A phenylalanine on a helix, beside a stretch of β-sheet, is the most distinctive residue of this site, an aromatic ring on a surface otherwise rich in lysine and arginine. It belongs to the target, the protein component of ribonuclease P from Hydrotalea, and the binder is a nanobody. Every structure and binding outcome described here comes from computational prediction, and none has been measured.

Target sequence: MSGLFSYSKHEKLKSRKQIEVLFVKGMQLYSYPFKILYQIAPRTGDDAVLKAGVTVSSRHFKKAVQRNRIKRLMREAYRLNKVKLQQLLTEKPHQLYLFIIYVGKEMPNQQKLHSASHKLLVQLYQILHEMDTKNT

Starting nanobody: QVKLQQSGGGLVQPGGSLRLSCAASESLTINEAMGWYRQAPGNQRELVATIDYDDYILYADSVKGRFTISRDNAKNTVYLQMNNLEPGDTAVYYCNLIRKSPTGPPEHYWGQGTQVTVSS

Folding the sequences together gives this model.
Amino acid sequence: MSGLFSYSKHEKLKSRKQIEVLFVKGMQLYSYPFKILYQIAPRTGDDAVLKAGVTVSSRHFKKAVQRNRIKRLMREAYRLNKVKLQQLLTEKPHQLYLFIIYVGKEMPNQQKLHSASHKLLVQLYQILHEMDTKNT
Amino acid sequence: QVKLQQSGGGLVQPGGSLRLSCAASESLTINEAMGWYRQAPGNQRELVATIDYDDYILYADSVKGRFTISRDNAKNTVYLQMNNLEPGDTAVYYCNLIRKSPTGPPEHYWGQGTQVTVSS
């Protein structure tokens, strides 16, 4: 049970090259207050099935302390809401790279951020689930 | 169809500076980003810098700290300030607009290109 909610170093998207690929070739989903860049790739065995990074747009938050506080809240919300998506990916020949950008105008409260993260990850679950139903 | 008009470029000594401009025919939307790619002879086109609708900026490692991307929304224009130029920065620089979607590959739109030459 405790391992299901972990968000370890192995699961974090920190490679600048992988982030660059998401900006250049990735798909984008908008689910306010999040902008989401993602890419579905063949499973390799070297990476976690789900790698995610978070960031905050500088458009509304100029101070690093504000952005870092939002990032911490985003990581907590992601960690608690990723489980169904992560479990689905273990059953597929795919890996998911995900970059979540907070584009809200106000400092988020924890409850609303958890709700928004849940909605986002359900949408991604549905996209991945429906993708494979067209292969047969 | 969005059109991208570039200006700037030219010949400069190592350590010099140049500023590139790119004007778009339309305002940037939430699904779009603008920036620059460059292509040196014999190489593939590579990312230099991007700025999206929400002002999130990405720089290539080779230019980080030397180049600054910015935009002027009133003029639908992005700028690339290139400082401390090196011979390895010699390339054709292409303005780019990328339009993304939730379910398919993104579309790229390109400016005409401008030569930047850093001669030693």

Residues are numbered sequentially along each chain, without an antibody numbering scheme. The phenylalanine is target F23, and in the starting model Y56 and L58 of the binder's CDR2 rest against it. Aspartates in the same loop pair with target K35, while CDR3 covers target V24 and reaches the strand carrying target Q28. Each variant is made from, and compared with, the best design so far, called the parent.

## Variant 1: I98F

The predicted effect of I98F on binding is strongly detrimental. In the parent, I98 of CDR3 lies against target V24, a pairing of branched aliphatic side chains. With phenylalanine, the nanobody cannot be placed reliably on the target, so its new contacts are unknown. A plausible inference is that the rigid ring needs more room than the helix leaves. I98 stays.

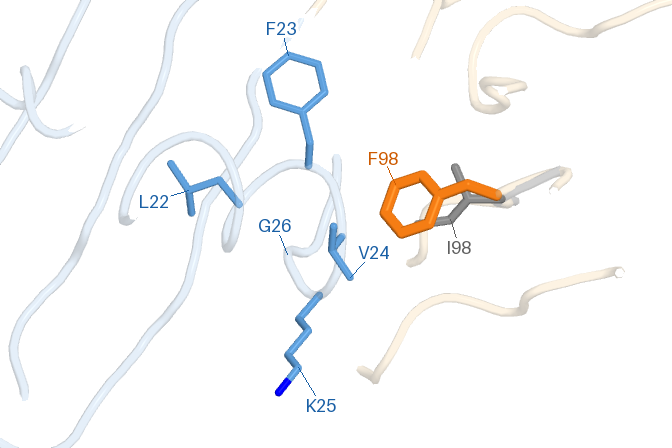
I98F laid onto the parent's pose near target F23, V24 and K25, with the old side chain gray, the new one orange and target residues blue. The close-ups each come from a single predicted structure, whose polar contacts are dashed; the text follows the consensus of the predictions, so the two can differ.

## Variant 2: S101T

What S101T does to predicted binding, relative to the parent, is reduce it sharply. S101 of CDR3 forms a backbone-to-backbone hydrogen bond with target Q28, and the threonine variant yields no trustworthy model of the complex. Side chains can matter even where the main chain makes the contact: threonine branches at its β-carbon, which may crowd its neighbors or shift the backbone out of alignment. Serine is kept.

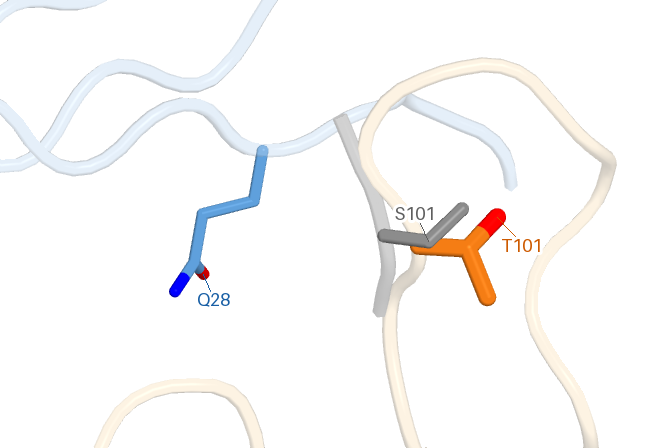
S101T superimposed on the parent's pose beside target Q28.

## Variant 3: G104S

Note that G104S is expected to strengthen the complex with the target. This CDR3 position only grazes target M27, as either glycine or serine. The differences appear elsewhere in the loop, where binder K100 gains a hydrogen bond to the backbone of target F23 and binder P102 settles against target L29. Serine is less flexible than glycine, so it may favor a loop shape that fits better. This variant becomes the parent.

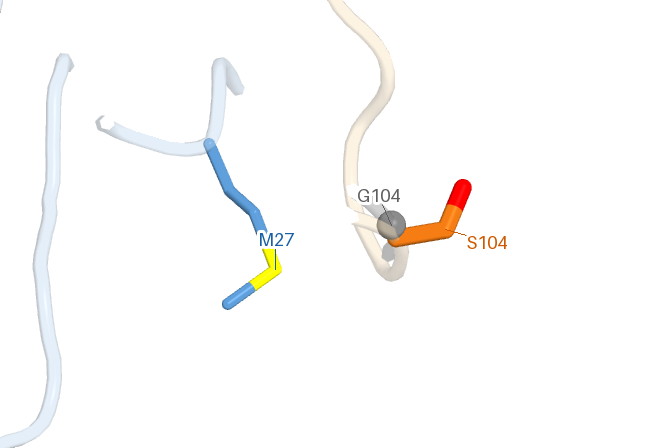
G104S next to target M27.

## Variant 4: P102A

Judged against the parent, the P102A variant's predicted hold on the target is firmer. P102 of CDR3 touches target L29 and hydrogen-bonds through its backbone to target Y38. Alanine preserves these contacts and adds a main-chain hydrogen bond with the backbone of target Q28. Proline has no amide hydrogen and restricts backbone angles, so removing it probably lets the loop pair more fully with the target strand. P102A is carried forward with G104S.

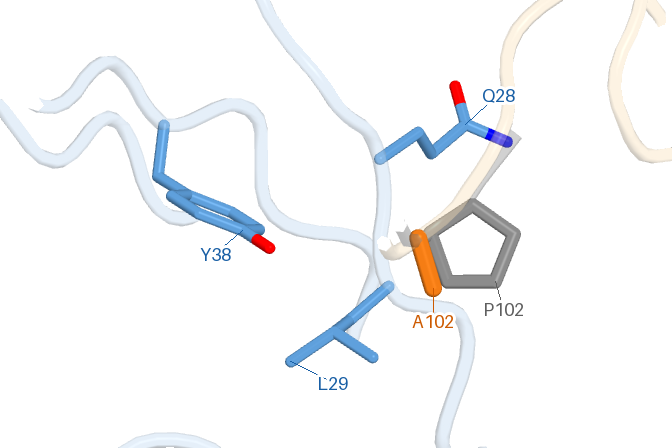
P102A with target Q28, L29 and Y38.

## Variant 5: A102V

With A102V in place, computed binding falls. Valine retains the backbone hydrogen bond to target Y38 but loses alanine's bond with target Q28 and its packing against target L29. A new salt bridge between binder D54 and target R59 is not enough to compensate. A larger hydrophobic side chain need not pack better, and here its branch may push CDR3 off the strand. The parent keeps A102.

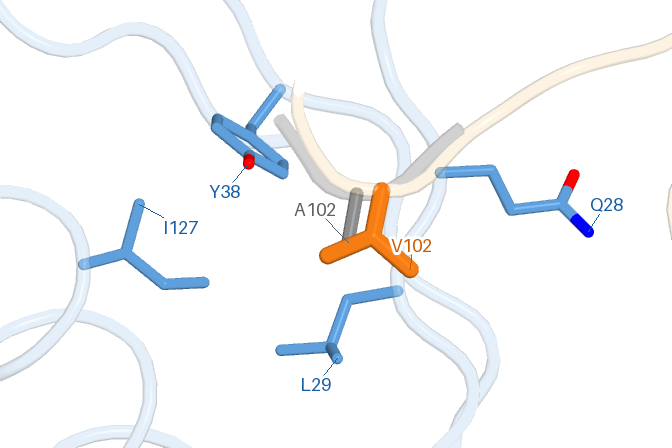
A102V among target Q28, L29, Y38 and I127.

## Variant 6: D52N

The D52N variant, set against the parent, is predicted to be a much weaker binder. D52 of CDR2 forms a salt bridge with target K35. Asparagine has nearly the same shape but no charge, and with it the nanobody finds no well-defined position on the target. Because so little else changes, the negative charge is probably what this position needs. D52 is retained.

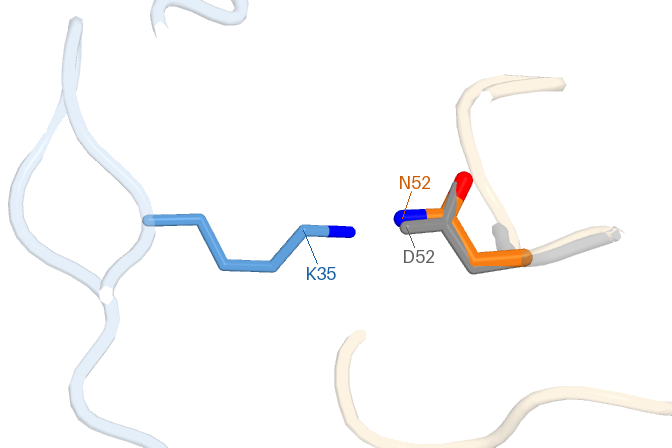
D52N laid onto the parent's pose near target K35.

## Variant 7: Y56H

The modelled effect of Y56H on binding is severely detrimental. In the parent, Y56 of CDR2 nestles among target F23, T55, S57 and I101, and hydrogen-bonds to target T55. Histidine is also aromatic, but it is smaller and more polar, and it probably cannot both cover this surface and reach the hydrogen-bond partner. The variant's placement is too uncertain to confirm that explanation. Tyrosine stays.

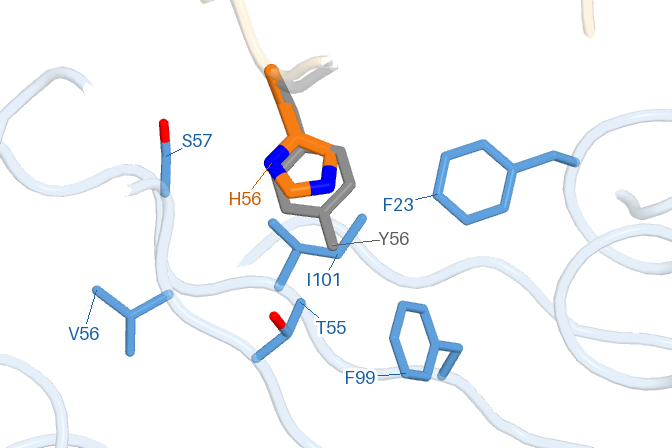
Y56H superimposed on the parent's pose among target F23, T55, S57, F99 and I101.

## Variant 8: D55E

What D55E does to predicted binding, relative to the parent, is essentially nothing. D55 of CDR2 lies against target R59 and forms a salt bridge with it. The longer glutamate still touches the arginine but loses the bridge, and binder A102 loses its packing against target L29. This ion pair therefore seems dispensable, at least while the side chain remains acidic. The mutation is not adopted.

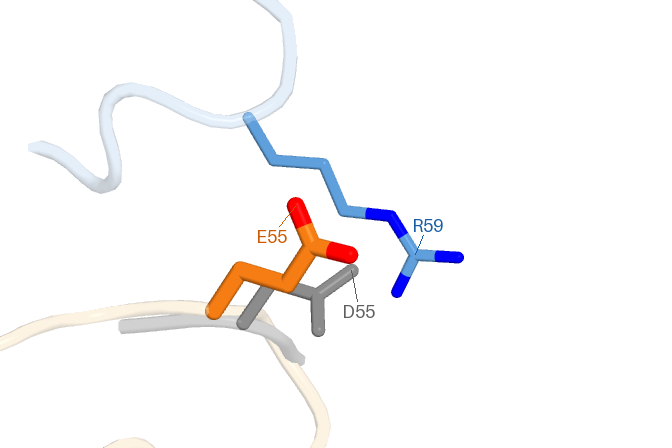
D55E beside target R59.

## Variant 9: A102I

Note that A102I is expected to weaken the complex. Like valine, isoleucine keeps the backbone hydrogen bond to target Y38 while giving up the bond with target Q28 and the contact with target L29. Alanine has now outperformed proline and both of these β-branched residues, which suggests that this part of CDR3 suits a small side chain that leaves the backbone free to adjust. A102 remains.

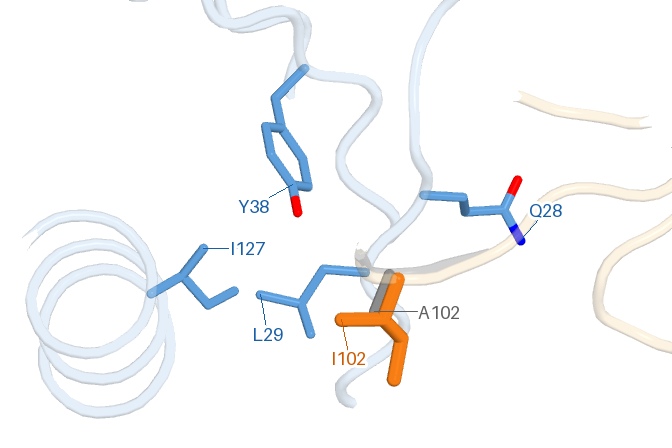
A102I with target Q28, L29, Y38 and I127.

## Variant 10: Y56R

Judged against the parent, the Y56R variant's modelled hold on the target is far looser. The mutation removes the CDR2 ring that rests on target F23, T55, S57 and I101, and no dependable arrangement of the complex emerges. A flexible, positively charged side chain is presumably a poor match for a partly hydrophobic patch on a basic protein. Together with histidine, it points to a need for tyrosine's broad, neutral ring, which is kept.

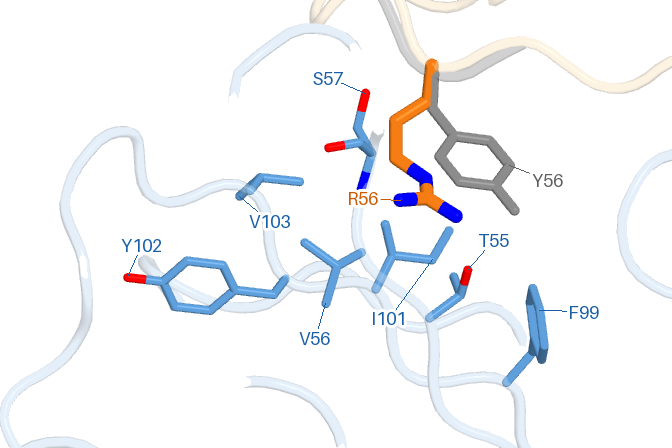
Y56R laid onto the parent's pose near target T55, S57, F99, I101 and V103.

## Variant 11: H108W

With H108W in place, predicted binding falls steeply. H108 of CDR3 both touches target V24 and hydrogen-bonds to its backbone. Tryptophan keeps the packing but loses the hydrogen bond, and the binder's framework residue Y37 also loses contact with that valine. The likely lesson is that the bulky indole disturbs the fit around the helix, while histidine is compact enough to pack and bond at once. H108 stays.

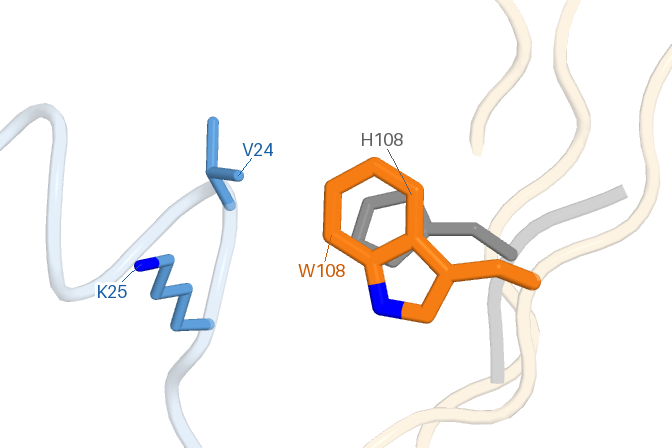
H108W beside target V24 and K25.

## Variant 12: D55R

The D55R variant, set against the parent, is computed to be a much weaker binder. The new CDR2 arginine still touches target R59, but a salt bridge has given way to neighboring positive charges. Binder A102 also loses its packing against target L29. Since D55E gives up the same bridge and packing without penalty, charge repulsion is the more likely cause, though arginine's size may contribute. The parent keeps D55.

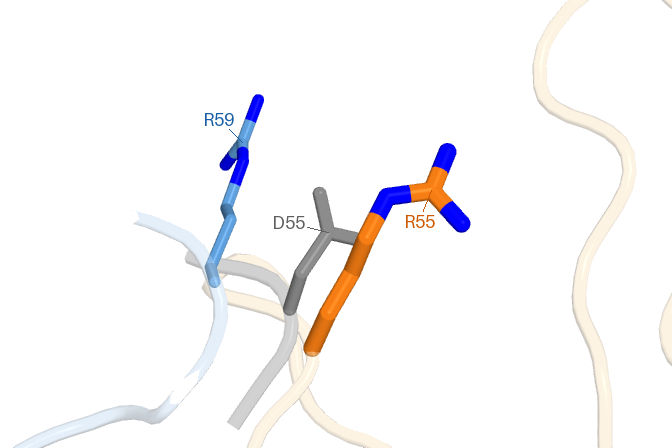
D55R next to target R59.

## Variant 13: D54E

The predicted effect of D54E on binding is detrimental. Aspartate and glutamate at this CDR2 position both form a salt bridge with target K35 and lie against target V103. Binder K100 even gains a hydrogen bond to the backbone of target L22. The contacts do not explain the decline, and D54 is retained.

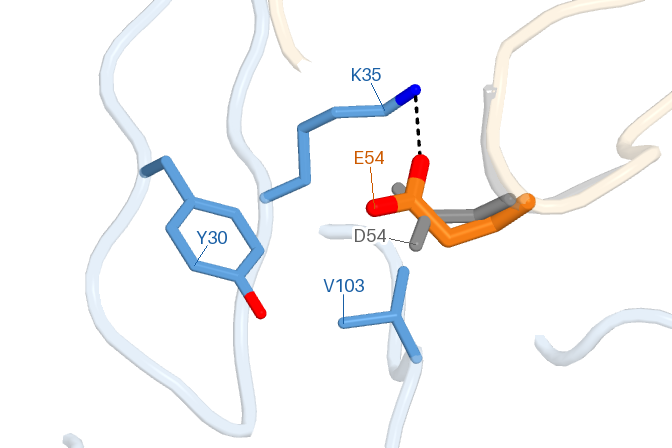
D54E with target Y30, K35 and V103.

## Variant 14: K100Y

What K100Y does to modelled binding, relative to the parent, is improve it. K100 of CDR3 lies along target Q28 and L37. Tyrosine keeps those contacts, hydrogen-bonds to the backbone of target F23 and adds packing against that residue. An aromatic ring probably fills this largely nonpolar space better, and the exchange also removes a positive charge near a basic target.

The rest of the loop adjusts. Binder T103 now meets target I127 and binder P106 meets target G26, while binder A102 loses its backbone bond with target Q28 and its packing against target L29. The trade is favorable overall, and this variant becomes the parent.

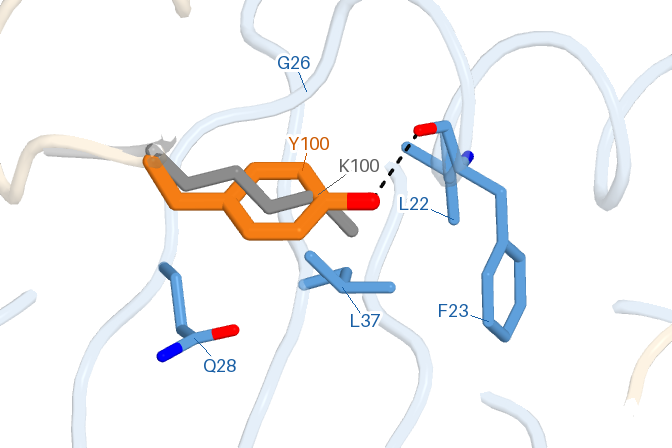
K100Y among target L22, F23, G26, Q28 and L37.

## Variant 15: D54W

Note that D54W is expected to leave the strength of the complex about unchanged. Tryptophan at this CDR2 position gives up the salt bridge with target K35, stays against target V103 and reaches target Y30 and Y32. The new aromatic packing may offset the lost ion pair. Since glutamate fares worse and tryptophan does not, neither charge nor size alone accounts for this position. The mutation is not carried forward.

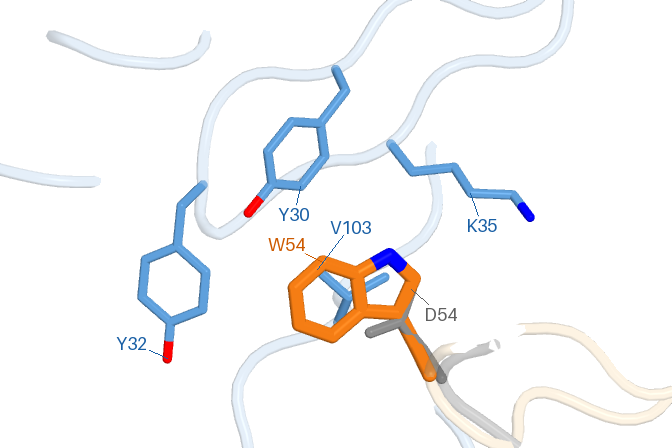
D54W with target Y30, Y32, K35 and V103.

## What the target asks of a binder

The best design overall is K100Y/P102A/G104S. All its mutations lie in CDR3, and it is predicted to bind far better than the starting nanobody, with a confidently modelled interface.

Final sequence: QVKLQQSGGGLVQPGGSLRLSCAASESLTINEAMGWYRQAPGNQRELVATIDYDDYILYADSVKGRFTISRDNAKNTVYLQMNNLEPGDTAVYYCNLIRYSATSPPEHYWGQGTQVTVSS

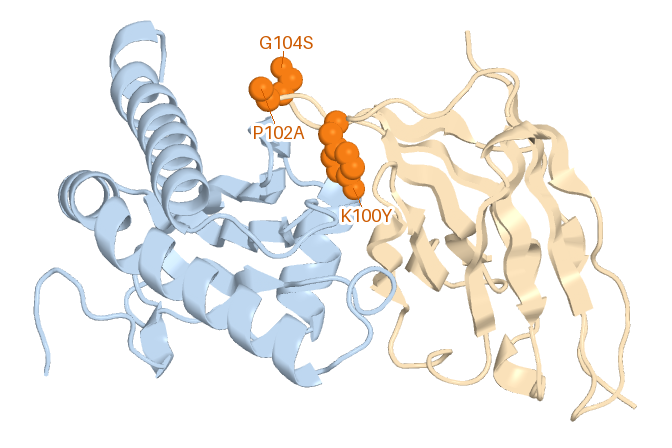
The whole final complex, with the target pale blue, the binder pale orange and the side chains that differ from the start as orange spheres.

The predictions favor a binder that surrounds target F23 and V24 with closely fitted side chains. Tyrosines at binder positions 56 and 100 combine packing against the phenylalanine with hydrogen bonding. The valine suits an aliphatic residue at binder position 98 and a compact hydrogen-bonding one at 108, with framework Y37 and L47 alongside. Next to the strand carrying target Q28, the preference is for small residues in CDR3: serine at 101, alanine at 102 and serine over glycine at 104.

Against the target's basic residues, the predictions favor a negative charge at binder position 52, facing target K35, and accept either acid at 55, near target R59. Binder position 54 does about equally well with aspartate or tryptophan, and worse with glutamate. The other changes to avoid in the binder are neutralizing 52, a positive charge at 55, histidine or arginine at 56, larger aromatic side chains at 98 or 108, and β-branching at 101 or 102.